The starting design is a 72-residue minibinder set against a DUF5615 domain-containing protein.

Target: MRQKIRFCADEHVAKAVVRGLRQRGVDVLTVLEAGMLGAPDEEHVRRARNEGRVIFTQDDDFLRLHAAGVDHRGIVYAPQQTPVSDIIRGLMLIHQVLDAEEMYGQIEFL

Starting binder: MRSKEEKIKYIKIYIEIIIELTIYLPEAKKAEDDDGDGDSEESEHYEYRMQMYMRLLFKALEKLGELMKELD

Backbone model:
């Protein structure tokens, strides 16, 4: 069975990215909406994992958590200077091509 | 089960990914060739992005093949 990817965005992600994805029908939850503002990155990863969400982040601390073996349902990373349009395009491509199961434990770089 | 219109939508998207990869391959090759030092952060990022597009391409081709079987 194919499950569509659902995202979780950290607090540094521009509101325009979140709005753009939602306008295109993509399920995105922010750290603020999850009540996780100020929580350690490890807690953000744990909550995203438990909810079956792929993390979108521009914070390379999440790359270090992946390298340390922290379990997750997928991470998509973009550098801080990546234009909003490029972020939305990359996340839409991932959402269209990959199922949630296919992102498990994987990192994709925009 | 996807509708015929939805299958055609995804076929178009998969074809568009192939076209985009063709456009971006010269950019990734240029970064690799320019590097003299091969290990710059900018060069590594292009390589990771190219790898991401290649994974999406191969997955899209796989899923395109499945969709075409369903149309027949």
């Amino acid at each position: 069975m194919r499950q569509k990817i659902r995202f979780c965005a950290d607090e540094h992600v521009a509101k325009a990215v979140v709005r753009g994805l939602r306008q295109r029908g993509v399920d995105v939850l922010t750290v603020l909406e999850a009540g996780m503002l100020g929580a350690p990155d490890e807690e953000h990863v744990r909550r995203a994992r438990n909810e079956g969400r792929v993390i979108f982040t521009q914070d390379d601390d999440f790359l270090r958590l992946h390298a340390a073996g922290v379990d997750h349902r997928g991470i998509v990373y973009a550098p801080q200077q990546t234009p909003v349009s490029d972020i939305i395009r990359g996340l839409m491509l991932i959402h269209q091509v990959l199922d949630a199961e296919e992102m498990y434990g994987q990192i994709e770089f925009l | 089960m996807r509708s015929k219109e939805e299958k055609i939508k995804y076929i178009k998207i998969y074809i568009e990914i192939i076209i985009e990869l063709t456009i971006y391959l010269p950019e990734a090759k240029k970064a690799e060739d320019d590097d003299g030092d091969g290990d710059s952060e900018e060069s590594e990022h292009y390589e990771y992005r190219m790898q991401m597009y290649m994974r999406l391409l191969f997955k899209a081709l796989e899923k395109l093949g499945e969709l075409m079987k369903e149309l027949d």

The binder's second helix makes most of the interface. Its L56 lies against target L93, I94, V97 and L98, its H45, Y48, R49 and M52 meet the target's C-terminal end, and its R55, K59 and K63 form salt bridges. From the first helix, E20 and Y24 reach target R89. All structures and binding effects here are computed rather than measured, and may be mistaken. Swaps always name binder residues, and each trial starts from the best design so far, the working design.

What happens with Y24L+Y48K? Predicted affinity rises, and this becomes the working design. L24 still rests on target R89, without tyrosine's hydrogen bond, and K48 takes over the contact with target F109. Binder M52 also reaches target I94. Neither aromatic ring seems necessary, though the gain cannot be assigned to either swap.

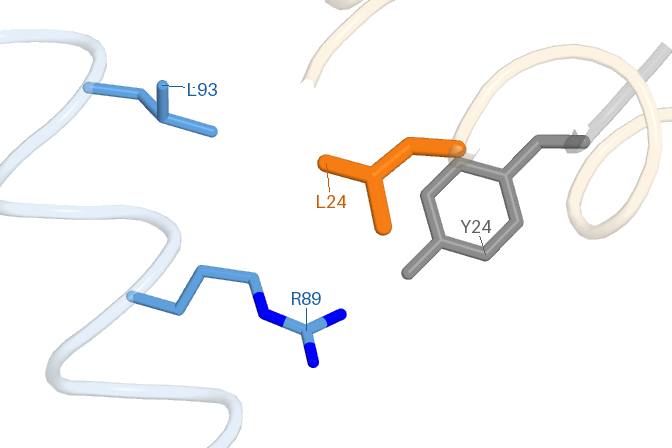
Y24L beside target R89 and L93, with the old side chain gray, the new one orange and target residues blue. The close-ups each come from a single predicted structure, whose polar contacts are dashed; the text counts only contacts that most of the models share.

How does L24S+L56P fare? Predicted affinity falls sharply, and no reliable complex emerges. L56 sat in the target's hydrophobic patch, and proline there probably both removes packing and disturbs the helix. Serine also offers target R89 less surface than leucine did.

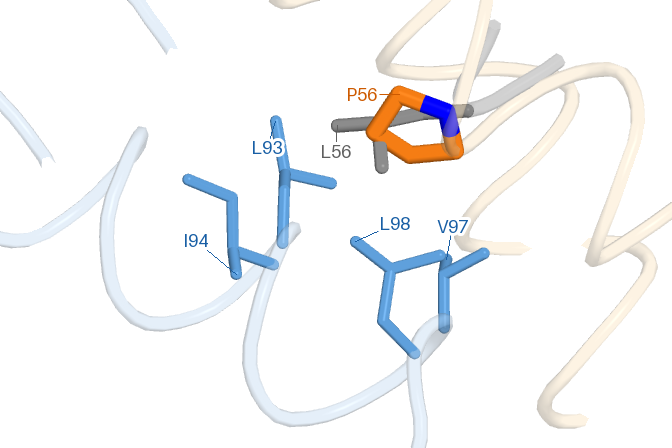
L56P laid onto the earlier pose, with target L93, I94, V97 and L98.

What about L24Y+K48Q+A60F? The prediction is about level, so the working design stays. Y24, Q48 and F60 keep their predecessors' partners, target R89, F109 and V97. Binder I17 shifts from target Q96 and V97 to L93, and other nearby contacts come and go. The swapped positions appear to allow quite different side chains.

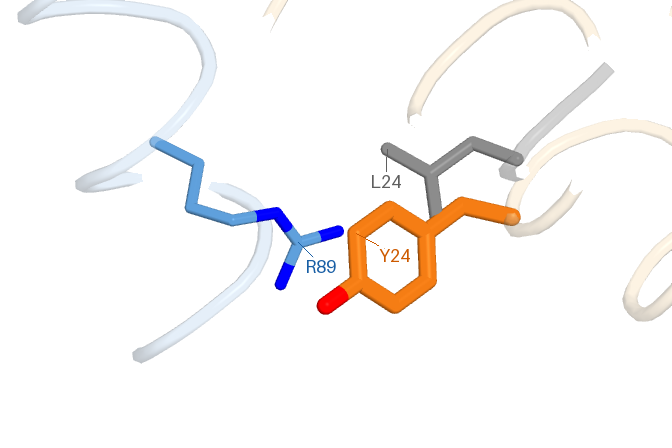
L24Y beside target R89, with the old binder laid onto the new pose.

Where does I17L+E20R+L56R land? It comes out far behind in the prediction, with no trustworthy placement. R56 would bring a charge into the nonpolar patch, while R20 puts a positive side chain where glutamate touched target R89. Either could be costly, and the part played by L17, near target Q96 and V97, is unknown.

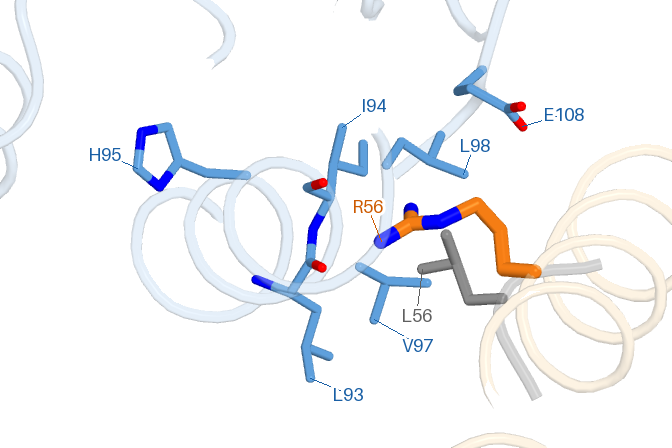
L56R laid onto the earlier pose, with target L93, I94, H95, V97, L98 and E108.

What follows from M52R+R55T+L56M? Predicted affinity falls steeply, and the binder's position becomes uncertain. Methionine keeps position 56 hydrophobic, but arginine replaces the M52 that lay across target I94, E108, F109 and L110, and threonine cannot reproduce R55's salt bridge to target E108. With these neighbours changed together, no single swap can be blamed.

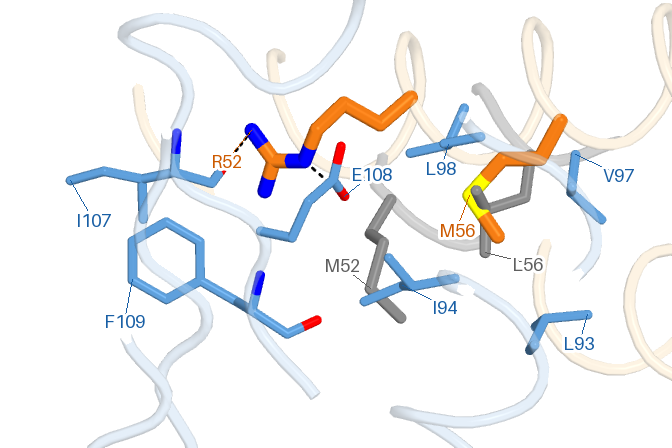
M52R and L56M among target L93, I94, V97, L98 and I107 to F109.

And E20D+H45F+L56R? This too ends far behind in the prediction, without a dependable pose. Arginine in the hydrophobic patch is again a suspect. However, D20 also shortens the reach toward target R89, and phenylalanine cannot make a side-chain hydrogen bond to the backbone of target L110 as histidine can.

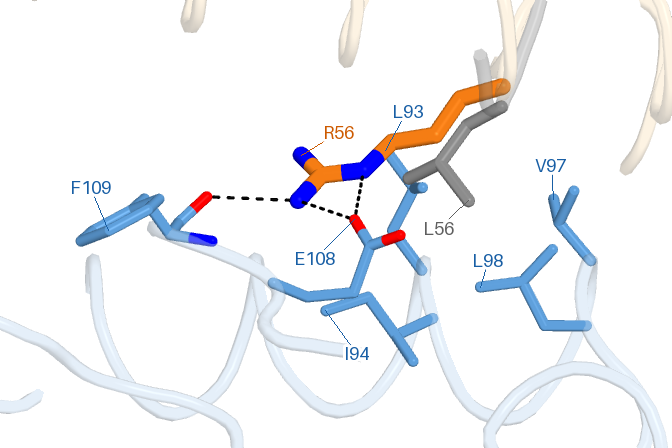
L56R with target L93, I94, V97, L98, E108 and F109.

What does L21R+A60L do? Predicted affinity falls a long way. L21 only grazed target L93, whereas R21 forms a salt bridge with target D86 but sits near the positive R89. L60 still touches target V97, yet binder I17 and L24 lose their contacts as Y14 gains some. Since an earlier variant accommodated phenylalanine at 60, position 21 is the likelier cause.

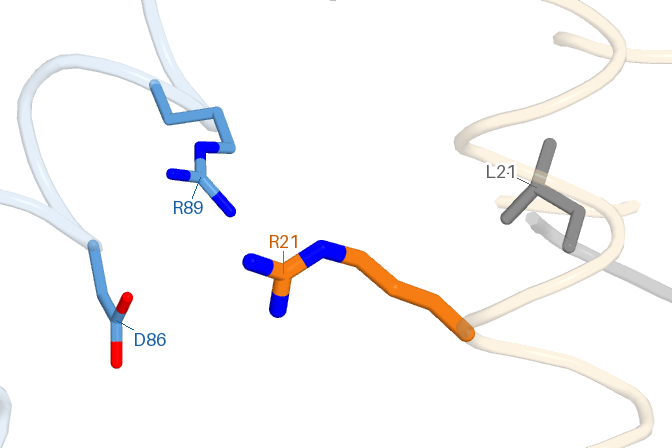
L21R near target D86 and R89, with the old binder laid onto the new pose.

How does E41P+E44I+K59V compare? It comes out ahead in the prediction and becomes the working design. V59 gives up lysine's salt bridge with target E102 but stays against V97 and L98, and binder R55 now touches L98 too. A nonpolar side chain plausibly suits this edge of the patch. Positions 41 and 44 have no lasting target contact before or after, but could contribute through the binder's own structure.

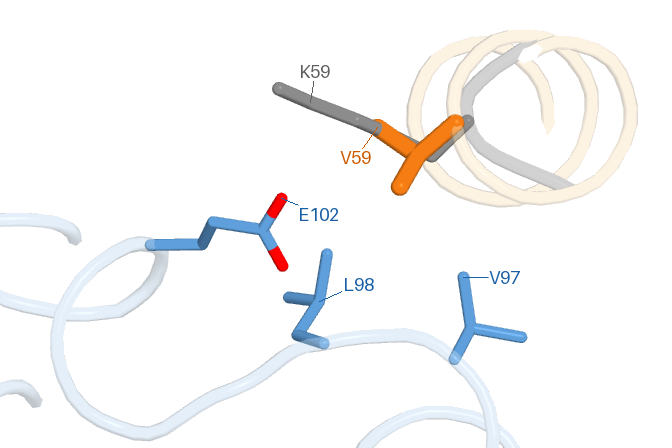
K59V beside target V97, L98 and E102.

Does D34G+F58S change anything? Predicted affinity holds about steady, and the swaps are not kept. Neither position engages the target in either form, which fits the result.

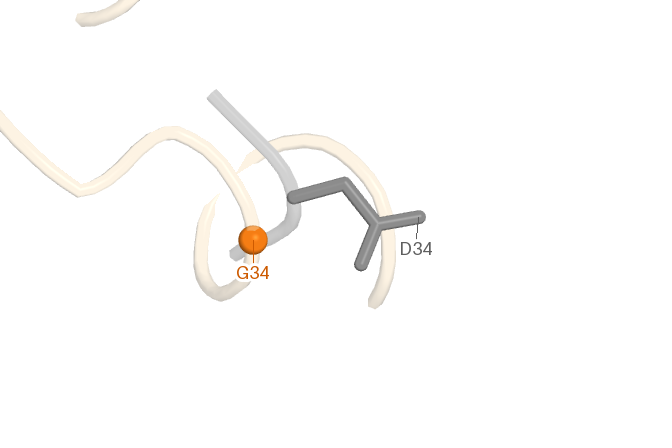
D34G, with no target residue near enough to draw.

What comes of I13L+I17V+E32I? Predicted affinity rises, and the working design takes all three swaps. L13 reaches target Q96, where isoleucine had no regular contact. The smaller V17 keeps target Q96 and V97 and adds L93, while position 32 stays off the interface. The first helix may now sit better against the target's helix, even though binder R2 comes close to the like-charged target R2.

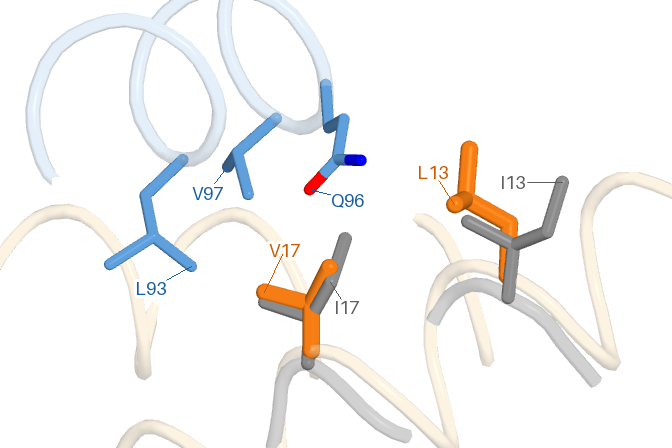
I17V and I13L against target L93, Q96 and V97.

What is the effect of S43A+R49N? The prediction hardly moves, so the working design stands. N49 keeps arginine's contact with target L110 and adds a hydrogen bond to the backbone of F109, and binder E20 settles against target R89. Position 43 stays clear of the target. An added hydrogen bond need not pay, perhaps because it replaces bonds to water.

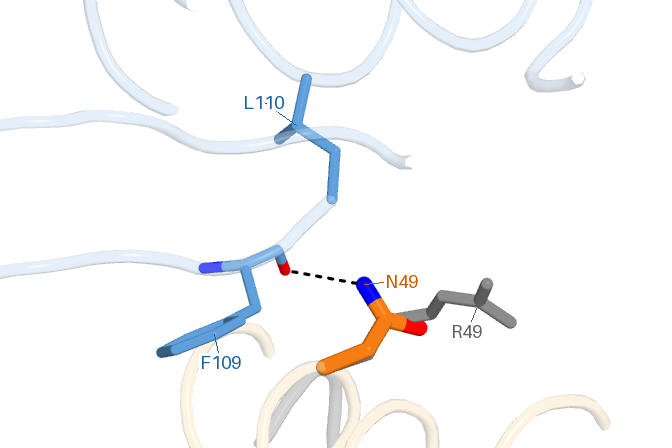
R49N beside target F109 and L110.

And with R49N+M50L? Predicted affinity is again about unchanged, and neither swap is carried forward. N49 makes the same backbone bond, position 50 has no stable target contact, and the two R2 side chains separate. Together, these asparagine variants suggest that position 49 does not need a positive charge.

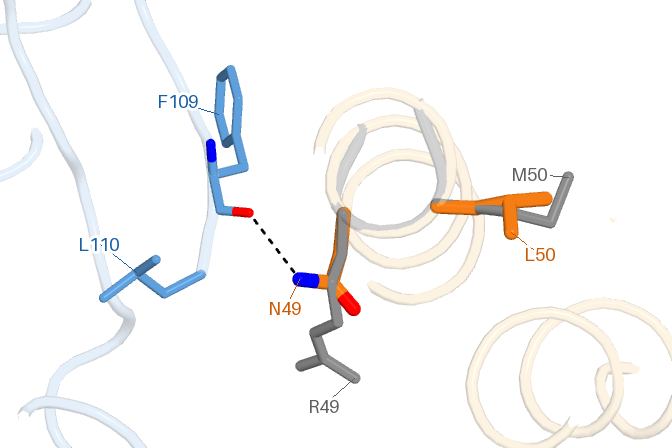
R49N and M50L, shown with target F109 and L110.

How does Y14Q+E66A turn out? It comes out behind in the prediction. A66 loses glutamate's salt bridge with target R2, an obvious possible cost. Y14 only brushed target R2, Q96 and V97, and Q14 still brushes the latter two, so the contacts say little about that swap.

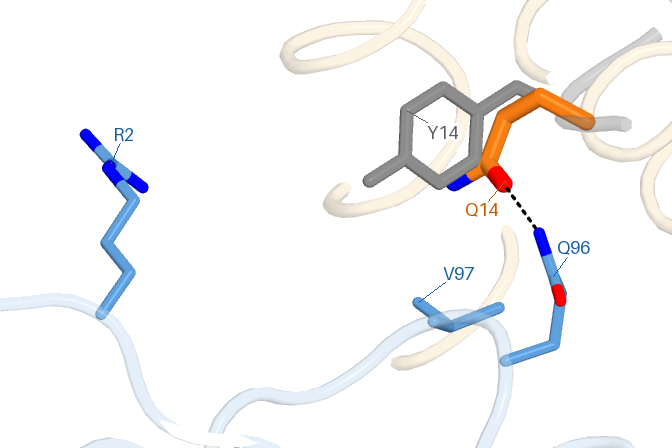
Y14Q near target R2, Q96 and V97.

What about Y10R+P26G+M52T? The prediction stays about even, leaving the working design in place. T52 gives up methionine's packing on target I94 and L110 but hydrogen-bonds to E108 and the backbone of F109, which may compensate. Binder E20 and L21 gain packing on the target's helix. R10 approaches the like-charged target K4, and position 26 stays out of contact.

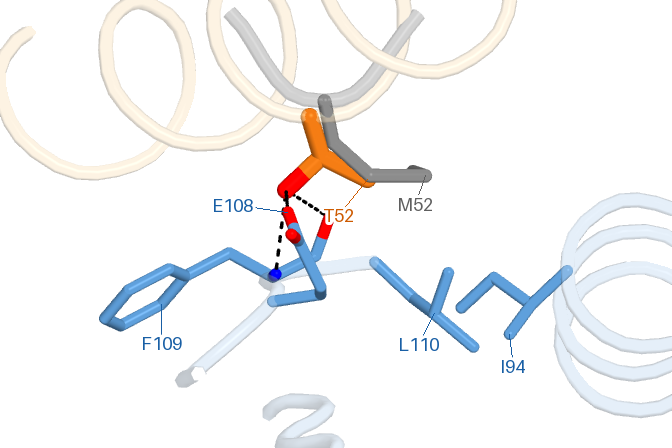
M52T with target I94, E108, F109 and L110.

Where does L13M+Y14M+L21A leave the design? Predicted affinity falls sharply. M13 still meets target Q96, M14 remains at the margin, and A21 loses leucine's light touch on target L93, which binder E20 now contacts. Such small changes do not explain the drop. L21 or Y14 may help hold the binder in shape.

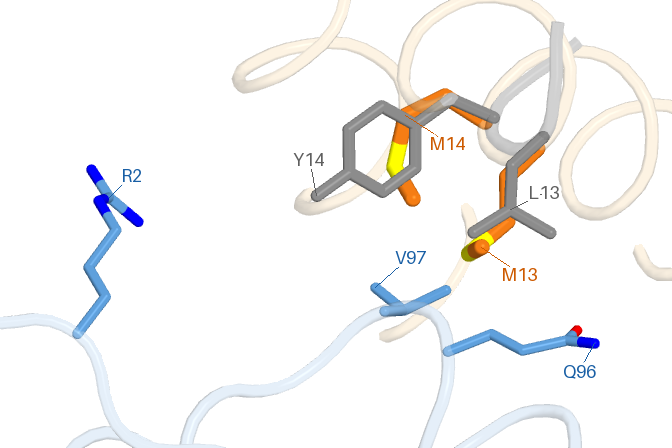
Y14M and L13M near target R2, Q96 and V97.

What results from L24K+R49P+R55H? The variant comes out far behind in the prediction. K24 leaves target R89 for L93. H55 still touches target L98, but has only a hydrogen bond to E108 in place of the salt bridge, and loses the bond to E102's backbone. P49 stays on target L110, yet binder H45 loses target Y77, F109 and its bond to L110, possibly because proline distorts the helix a turn away.

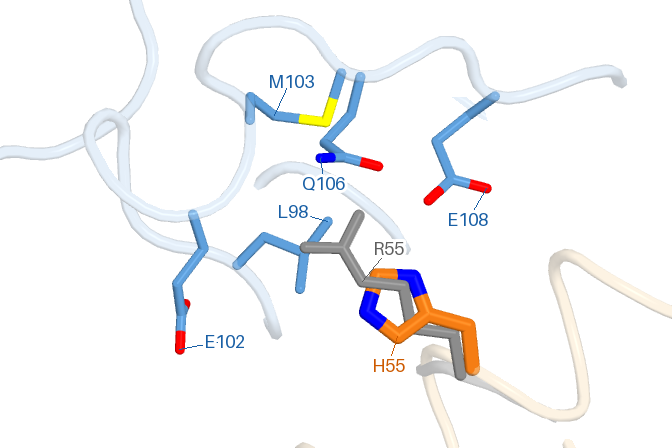
R55H among target L98, E102, M103, Q106 and E108.

How does L13M+E20Q+R55K do? Predicted affinity stays about where it was, and the swaps are set aside. K55 retains the salt bridge to target E108 while losing L98 and the E102 backbone, suggesting that charge is the more useful feature here. Q20 rests on target L93, which glutamate only skimmed. M13 keeps target Q96, making it a less likely cause of the drop with L13M+Y14M+L21A.

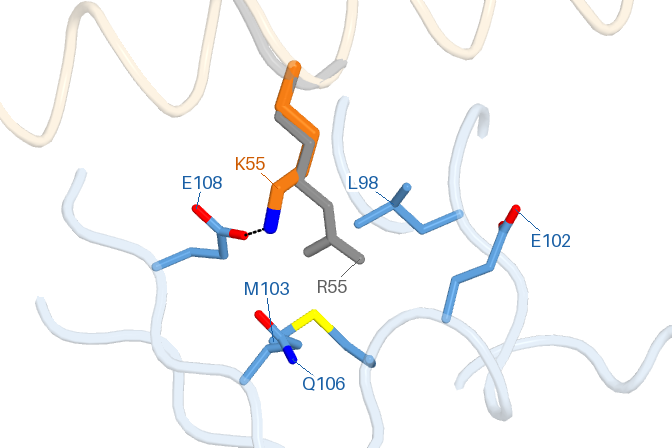
R55K among target L98, E102, M103, Q106 and E108.

What happens with Y14Q+L24I? Predicted affinity falls. I24 still lies on target R89, and Q14 just brushes Q96. Binder L13 loses target Q96 and V17 loses V97, though there are gains too, including a salt bridge from binder E27 to target R89. Tyrosine may help position the first helix, since every variant replacing Y14 falls behind in the prediction, although none changes it alone.

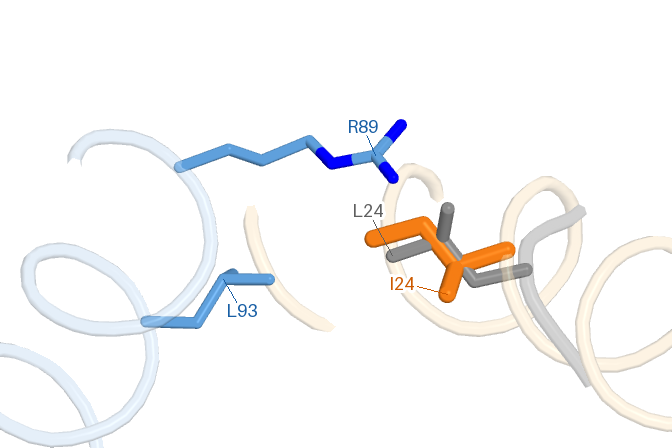
L24I beside target R89 and L93.

What does R2L+L21K+H45G bring? It lands far behind in the prediction, and the binder adopts a different pose. G45 loses histidine's hold on target Y77, P79, F109 and L110. K21 now bonds to the backbone of target F109, and L2 grazes target Q96. Removing the like-charge pairing with target R2 does not offset what is probably a lost anchor, disturbed helix packing, or both.

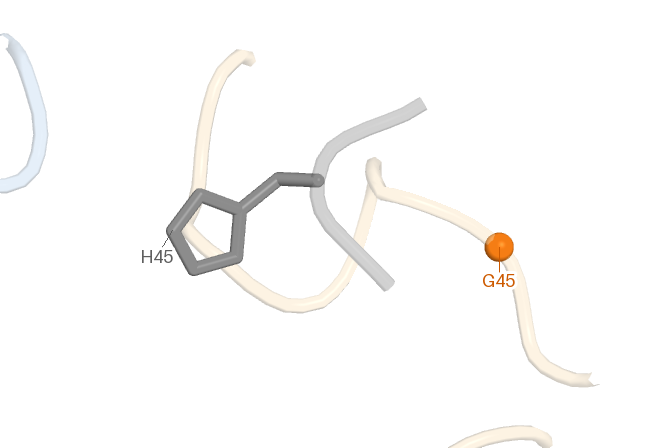
H45G, with the old binder laid onto the new pose and no target residue near enough to draw.

The best design overall carries Y24L+Y48K, E41P+E44I+K59V and I13L+I17V+E32I. It comes out far ahead of the start in the prediction, with a confidently modelled interface.

Final binder: MRSKEEKIKYIKLYIEVIIELTILLPEAKKAIDDDGDGDSPESIHYEKRMQMYMRLLFVALEKLGELMKELD

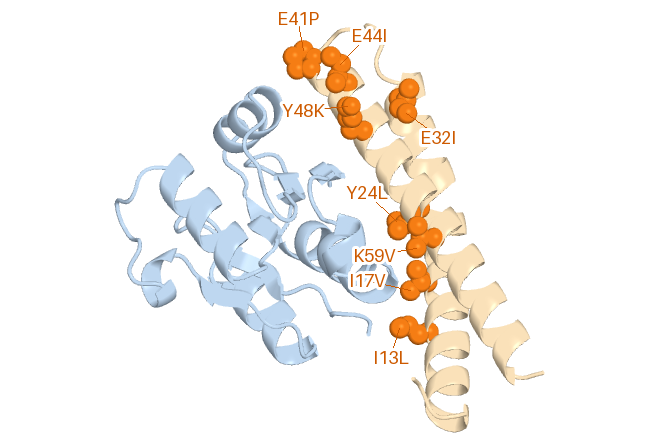
The whole final complex, with the target pale blue, the binder pale orange and side chains that differ from the start as orange spheres.

The predictions favor nonpolar cover for target L93, I94, V97 and L98, with binder L56 at the centre and V17, V59 and A60 around it, while L13 meets target Q96 and L24 meets R89. At the target's C-terminal end, they favor histidine at binder position 45, a positive side chain at 55 for target E108, and either methionine's packing or threonine's hydrogen bonds at 52. Binder positions 48 and 49 accept several polar side chains. The best design also keeps binder K63 paired with target D99 and E102, and E66 with target R2.

Though every swap was tested alongside others, the predictions argue against replacing binder L56, putting proline at 49 or 56, or placing positive charges at 20, 21 or 24 near target R89. They also favor keeping binder Y14 and L21, however lightly these touch the target.